Side-chain replacements in a nanobody against a Legionellales antitoxin

The target is the antitoxin Xre/MbcA/ParS-like toxin-binding domain-containing protein from Legionellales.

Target sequence: MNISENIQPRKNLVLTKAFCNLAKFYSLTGKDIKHITGISEAGFTRLNQGVKFISPDTKEGEMALLLLRVYRSLNSLVGNNHEKAKRWLNSRNQYFKKTPLEEMATVAGLVSVVNYLDAMRGKL

Starting nanobody, numbered sequentially along the chain: EVQLVESGGGLVQPGGSLRLSCAASGRTDGVFAMAWFRQAPGQEREFVAGILINLDVDLYADSVRGRFTNSRDNSKNTLYLQMNSLRAEDTAVYYCAAVEVTRDPRTGGPKLYEYWGQGTLVTVSS

Co-folded model of the target and the binder:
Amino acid sequence: MNISENIQPRKNLVLTKAFCNLAKFYSLTGKDIKHITGISEAGFTRLNQGVKFISPDTKEGEMALLLLRVYRSLNSLVGNNHEKAKRWLNSRNQYFKKTPLEEMATVAGLVSVVNYLDAMRGKL
Amino acid sequence: EVQLVESGGGLVQPGGSLRLSCAASGRTDGVFAMAWFRQAPGQEREFVAGILINLDVDLYADSVRGRFTNSRDNSKNTLYLQMNSLRAEDTAVYYCAAVEVTRDPRTGGPKLYEYWGQGTLVTVSS
Repeated sequence: MNISENIQPRKNLVLTKAFCNLAKFYSLTGKDIKHITGISEAGFTRLNQGVKFISPDTKEGEMALLLLRVYRSLNSLVGNNHEKAKRWLNSRNQYFKKTPLEEMATVAGLVSVVNYLDAMRGKL
Repeated sequence: EVQLVESGGGLVQPGGSLRLSCAASGRTDGVFAMAWFRQAPGQEREFVAGILINLDVDLYADSVRGRFTNSRDNSKNTLYLQMNSLRAEDTAVYYCAAVEVTRDPRTGGPKLYEYWGQGTLVTVSS
């Protein structure tokens, strides 16, 4: 049974909608999405149009899941205040020596932001 | 390497007000959170109010919401707690705490440090 035949459309649809909402809530551009996940700008457009879905079984899907973890942790910390979340993403953070958005442009940096936010949530 | 010094405690009548200050010094760049805790005799230390500094998020215990307001100056080195409508059950030693995040050289990930002040006594009594 191949992966495409075993894709669960409802799960991938939910994942794709959550990802696209994240990008909207944080005002992420197609270039931001490409730098963070590897999903092309054209691919991101098709996700938003509902004609493509994210599969967690791909490298791009794994990166999208990590970005969703960032969203969930950060959104929890700011109490759904997307403006405060956006300010944090775009402000220089001493721990990263750059903005968290810039840090997330590499795989290691994306994981670093996930770990940072998880540590903050665990302390609170 | 973060030092916290509280001030502003004292004796006040029920319904009165006090303003506590917590001055932070030392290696404050990595401090991501500051908070007030209090401990009454025979009780465990309890969270009162706090701020997530870089996120600009204020947090309050339910028992003080609406009566206490935390704030910080623009330098982000001093945390204040404005306490209004004080009640006898607010009597406690109030402690300032800070949480610093650093990069752990052993793991490469975040490492958290807690710092505490010496406390300032607030007594609410007729």

Every structure and every effect on binding described here is a computational prediction, not a measurement.

1. Problem: What is the predicted verdict on L112→P, in the binder's CDR3? Solution: Detrimental. Leucine rests against target A119 and K123, whereas proline reaches only K123. Binder A33 gains contact with target L124, but binder E114 stops packing against target K123. Proline's short, rigid ring may fit this spot poorly. The starting design remains the incumbent, the best so far.

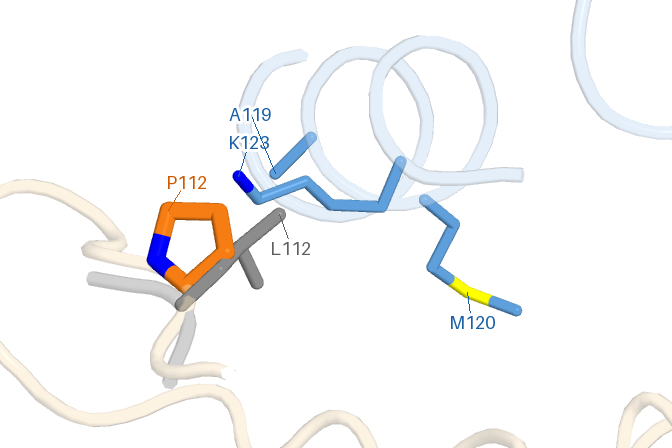
L112→P beside target A119, M120 and K123, with the old side chain gray, the new one orange and target residues blue. In every panel, a dashed line is a polar contact in that particular model; the description keeps to bonds found in a majority of the models.

2. Problem: Up, down or flat: where does predicted binding go with G108→W in CDR3? Solution: Far down. Glycine only grazes target Y95, and the tryptophan variant cannot be placed on the target with confidence. The loop may need glycine's small size or backbone freedom. The incumbent stays.

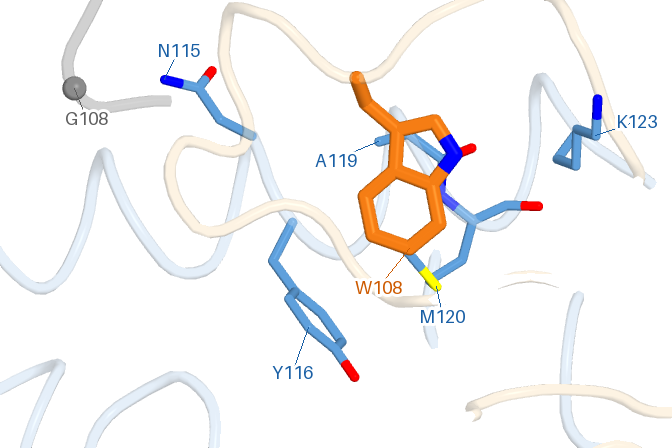
G108→W laid onto the earlier design's pose, with target N115, Y116, A119, M120 and K123.

3. Problem: Is L112→W in CDR3 expected to reinforce the interaction? Solution: No, it likely undermines it. Tryptophan lies against target A119 and K123, just as leucine does. Binder R103 gains a salt bridge to target E103, while binder V99 loses target K123. The larger ring finds no new partner and may disturb its neighbours, so leucine is retained.

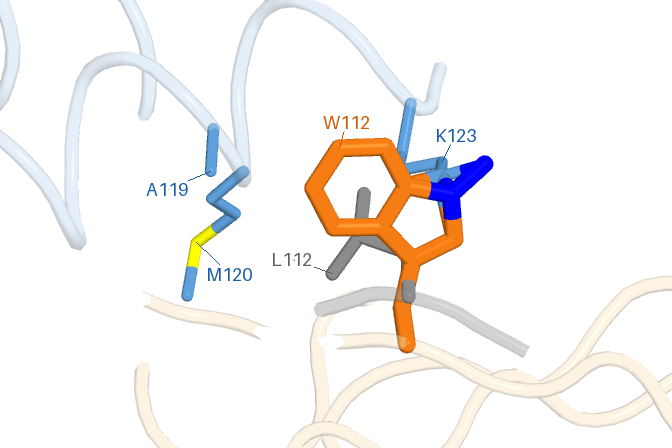
L112→W beside target A119, M120 and K123.

4. Problem: True or false: V101→M in CDR3 strengthens predicted binding. Solution: True, modelled binding improves. Methionine keeps valine's contacts with target Y95, Y116 and M120 and adds A119. Binder L55 also gains target M120, although binder L112 loses target A119. A longer, flexible side chain probably fills this largely hydrophobic patch better. This variant becomes the incumbent.

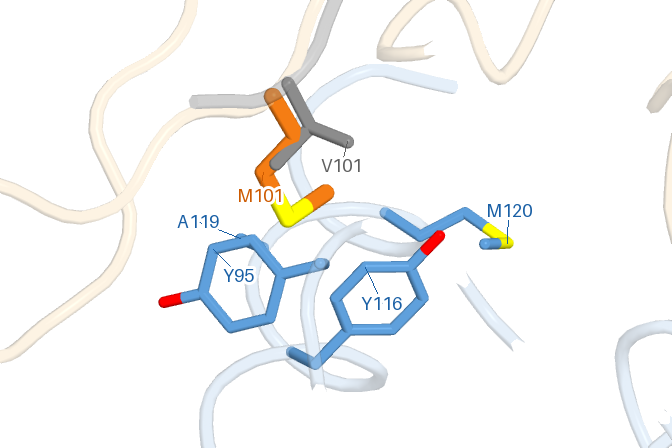
V101→M among target Y95, Y116, A119 and M120.

5. Problem: How would L112→K in CDR3 change the binder's engagement with the target? Solution: It is predicted to strengthen engagement. The incumbent's leucine packs only against target K123. Lysine lies against target A119 and hydrogen-bonds to the backbone of both A119 and K123. Its amine plausibly suits the carbonyls exposed where the target's last helix ends. That appears to outweigh the packing lost by binder F32 and V99 with target K123, and by binder L52 with target L124. K112 is carried forward with M101.

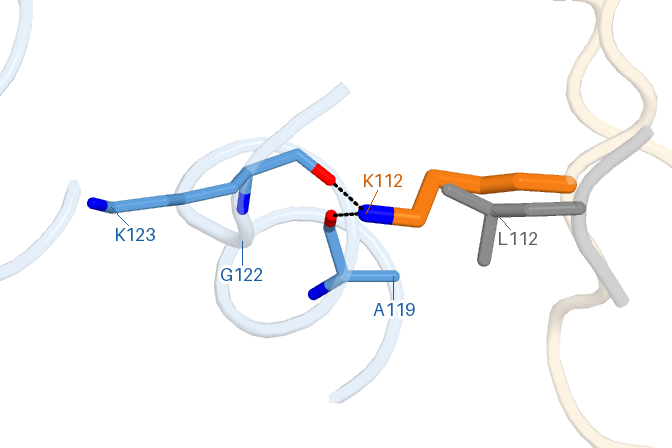
L112→K beside target A119, G122 and K123.

6. Problem: What is the computed verdict on T102→P in CDR3? Solution: Strongly detrimental. Threonine makes only glancing contact with target Y95, yet the proline variant yields no reliable arrangement of the complex. Proline restricts the backbone and removes its amide hydrogen, which may distort the loop between binder M101 and R103. The incumbent stands.

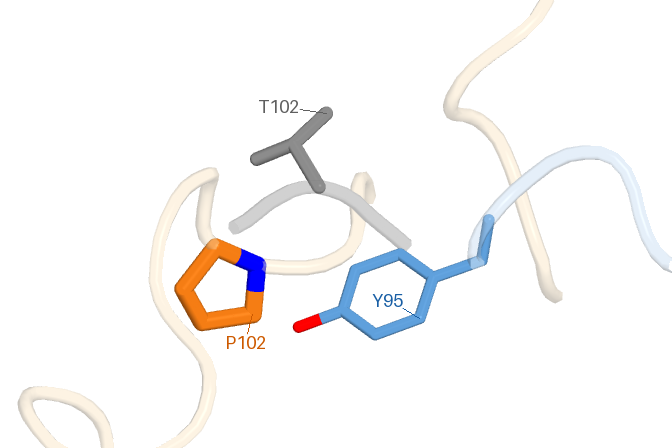
T102→P near target Y95.

7. Problem: Does F32→W in CDR1 send predicted binding up or down, or leave it flat? Solution: Down. Phenylalanine sits against target M120, and tryptophan touches both M120 and L124. However, binder R103 loses its hydrogen bond to the backbone of target Y95. Accommodating the bigger ring may cost more than the added packing returns. F32 is kept.

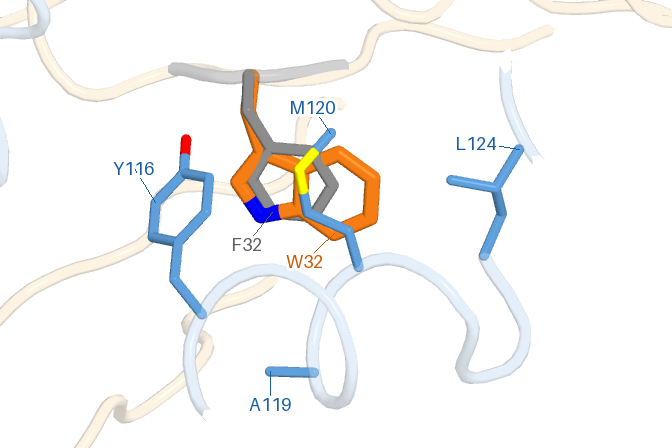
F32→W with target Y116, A119, M120 and L124.

8. Problem: Is the modelled interaction likely to be reinforced by D56→V in CDR2? Solution: No, it is likely left about as it is. Aspartate and valine both hydrogen-bond to target K84 through their own backbone, which may explain why losing the negative charge matters little. The incumbent is unchanged.

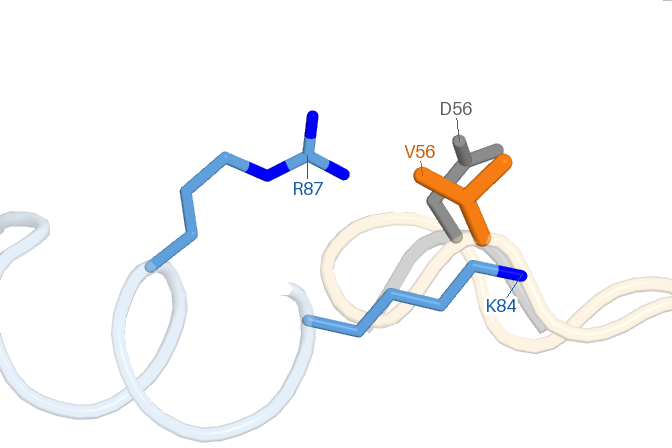
D56→V near target K84 and R87.

9. Problem: True or false: D56→T in CDR2 is predicted to strengthen binding. Solution: False; computed binding is essentially unchanged. Threonine preserves aspartate's main-chain hydrogen bond to target K84, and its hydroxyl gains no partner on the target. The replacement is not adopted.

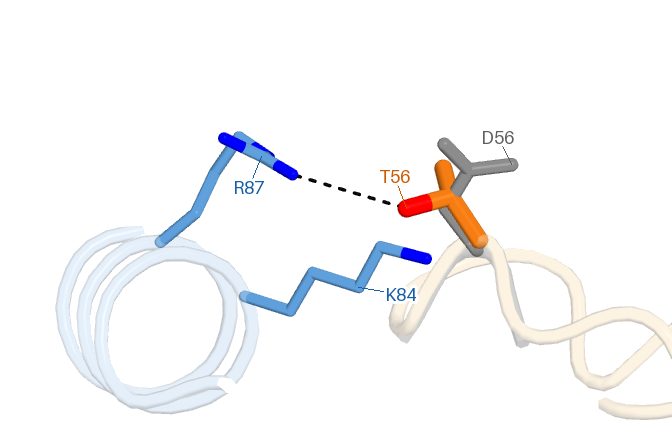
D56→T near target K84 and R87.

10. Problem: How would E114→R in CDR3 alter predicted engagement? Solution: It strengthens it. Glutamate forms a salt bridge with target K123 in the starting design, but in the incumbent it merely brushes target L124. Arginine packs against L124 and hydrogen-bonds to the backbone of K123. A long, positive hydrogen-bond donor seems to suit the target's C-terminal tail better than an acid does. R114 joins M101 and K112 in the incumbent.

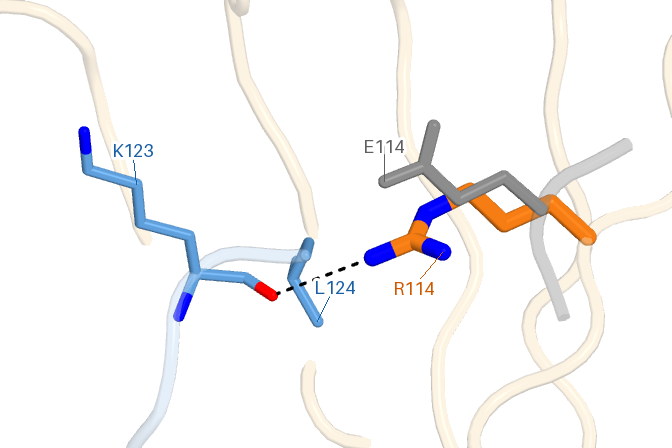
E114→R beside target K123 and L124.

11. Problem: What verdict is predicted for G108→S in CDR3? Solution: Strongly detrimental. Glycine has scant contact with target Y95, but with serine no dependable binding position emerges. Since small serine and bulky tryptophan both fare so badly, the loop probably relies on a backbone shape that glycine adopts most easily. G108 stays.

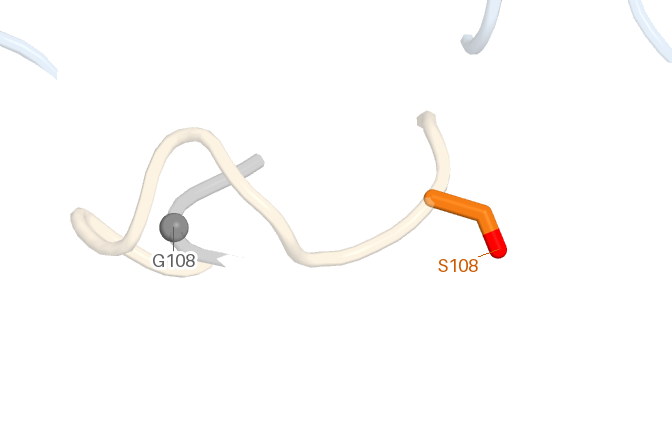
G108→S laid onto the earlier design's pose, with no target residue near enough to be drawn.

12. Problem: Up, down or flat: how does G30→L in CDR1 affect computed binding? Solution: Flat. Glycine hardly reaches target Q94, while leucine settles against both Q94 and Y95. The contacts do not explain why this extra packing brings no clear gain. The incumbent holds.

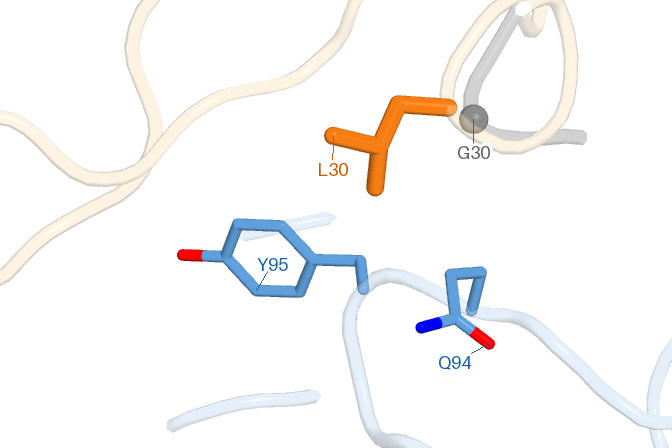
G30→L beside target Q94 and Y95.

13. Problem: Should V57→T in CDR2 be expected to reinforce the interaction? Solution: No, it likely leaves it much the same. Valine's packing against target V78 gives way to a hydrogen bond from threonine to the backbone of target L77. These similarly shaped side chains appear to offer contacts of comparable worth. V57 remains.

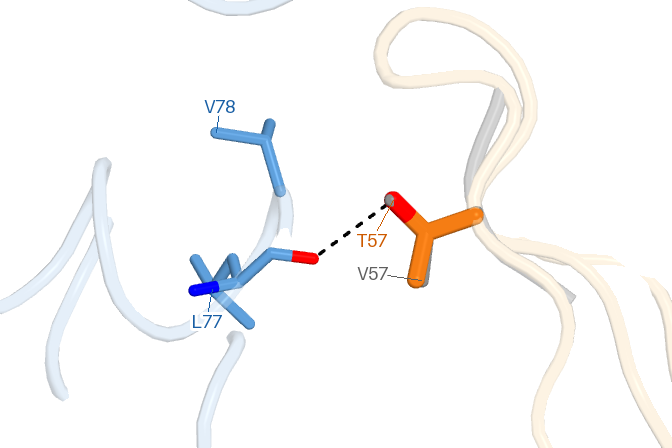
V57→T beside target L77 and V78.

14. Problem: True or false: D29→S in CDR1 strengthens modelled binding. Solution: False; the prediction hardly moves. Aspartate leans on target Q94, and the shorter serine only skims it. Together with the G30→L variant, this suggests that packing near target Q94 counts for little. The incumbent keeps D29.

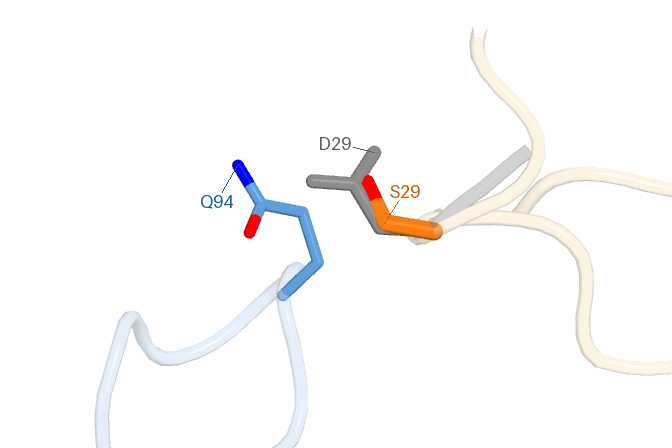
D29→S near target Q94.

15. Problem: How would D56→G in CDR2 change engagement with the target? Solution: It leaves predicted engagement about the same. Glycine retains aspartate's backbone hydrogen bond to target K84, although binder V57 loses contact with target V78. As with valine and threonine, the side chain at binder position 56 appears to matter little. The incumbent stays.

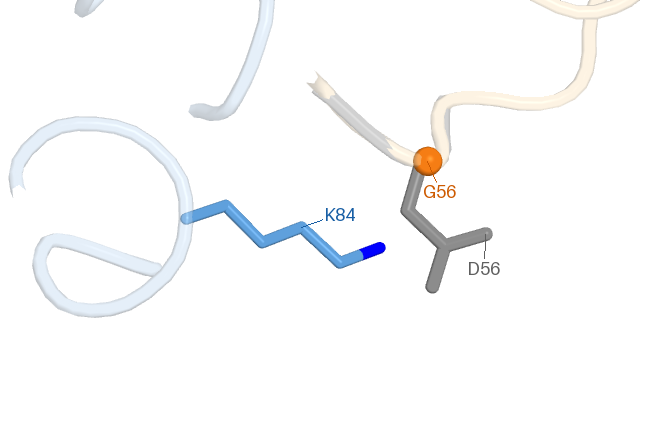
D56→G near target K84.

16. Problem: What is the predicted verdict on K112→L in CDR3? Solution: Detrimental. Restoring leucine exchanges lysine's hydrogen bonds to the backbone of target A119 and K123 for packing against K123 alone. Binder F32 also loses target L124, and binder P110 loses target Y95 and Y116. Lysine's bonds may help seat the surrounding interface, even with binder R114 present. K112 is retained.

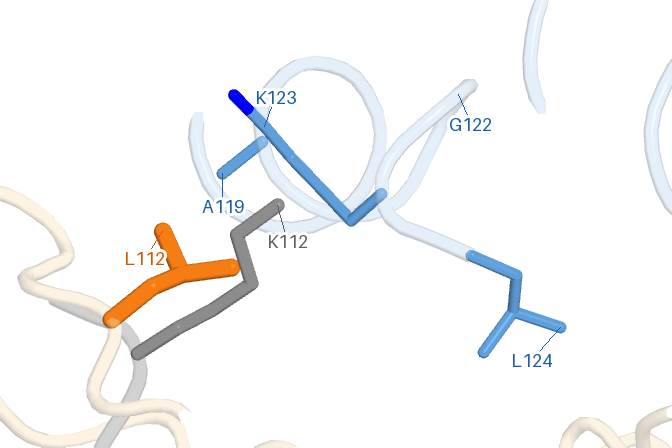
K112→L beside target A119, G122, K123 and L124.

The best design overall carries V101→M, L112→K and E114→R. Its interface is modelled with confidence, and its predicted binding is far better than that of the starting nanobody.

Final sequence: EVQLVESGGGLVQPGGSLRLSCAASGRTDGVFAMAWFRQAPGQEREFVAGILINLDVDLYADSVRGRFTNSRDNSKNTLYLQMNSLRAEDTAVYYCAAVEMTRDPRTGGPKKYRYWGQGTLVTVSS

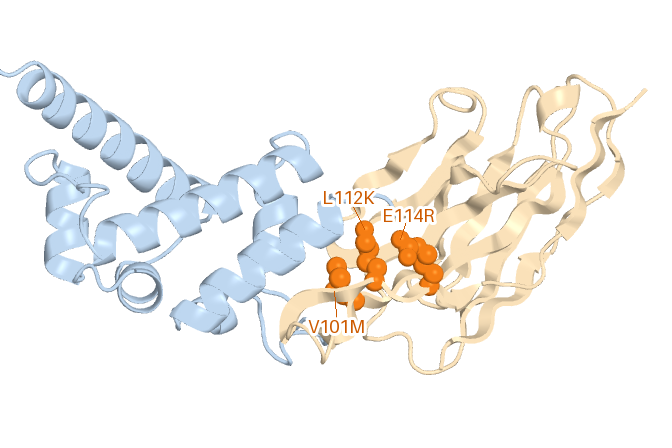
The whole final complex, with the target pale blue, the binder pale orange and the side chains changed from the start as orange spheres.

The predictions favor a hydrophobic centre with hydrogen-bond donors facing the target's tail. At binder position 101, they prefer methionine to valine for spanning target Y95, Y116, A119 and M120. Around it, binder P110 lies on target Y95, N115, Y116 and A119, binder F32 on target M120 and L124, and binder L55 on target L77, V78, W88 and M120, while binder R103 bonds to the backbone of target Y95. At binder positions 112 and 114, they favor long, positive side chains: lysine to reach the backbone of target A119 and K123, and arginine to reach that of K123 while resting on L124.

The predictions also favor keeping glycine at binder position 108 and avoiding proline at 102, tryptophan at 32, and leucine, proline or tryptophan at 112. The replacements tried at binder positions 29, 30, 56 and 57 are tolerated but bring no clear predicted gain.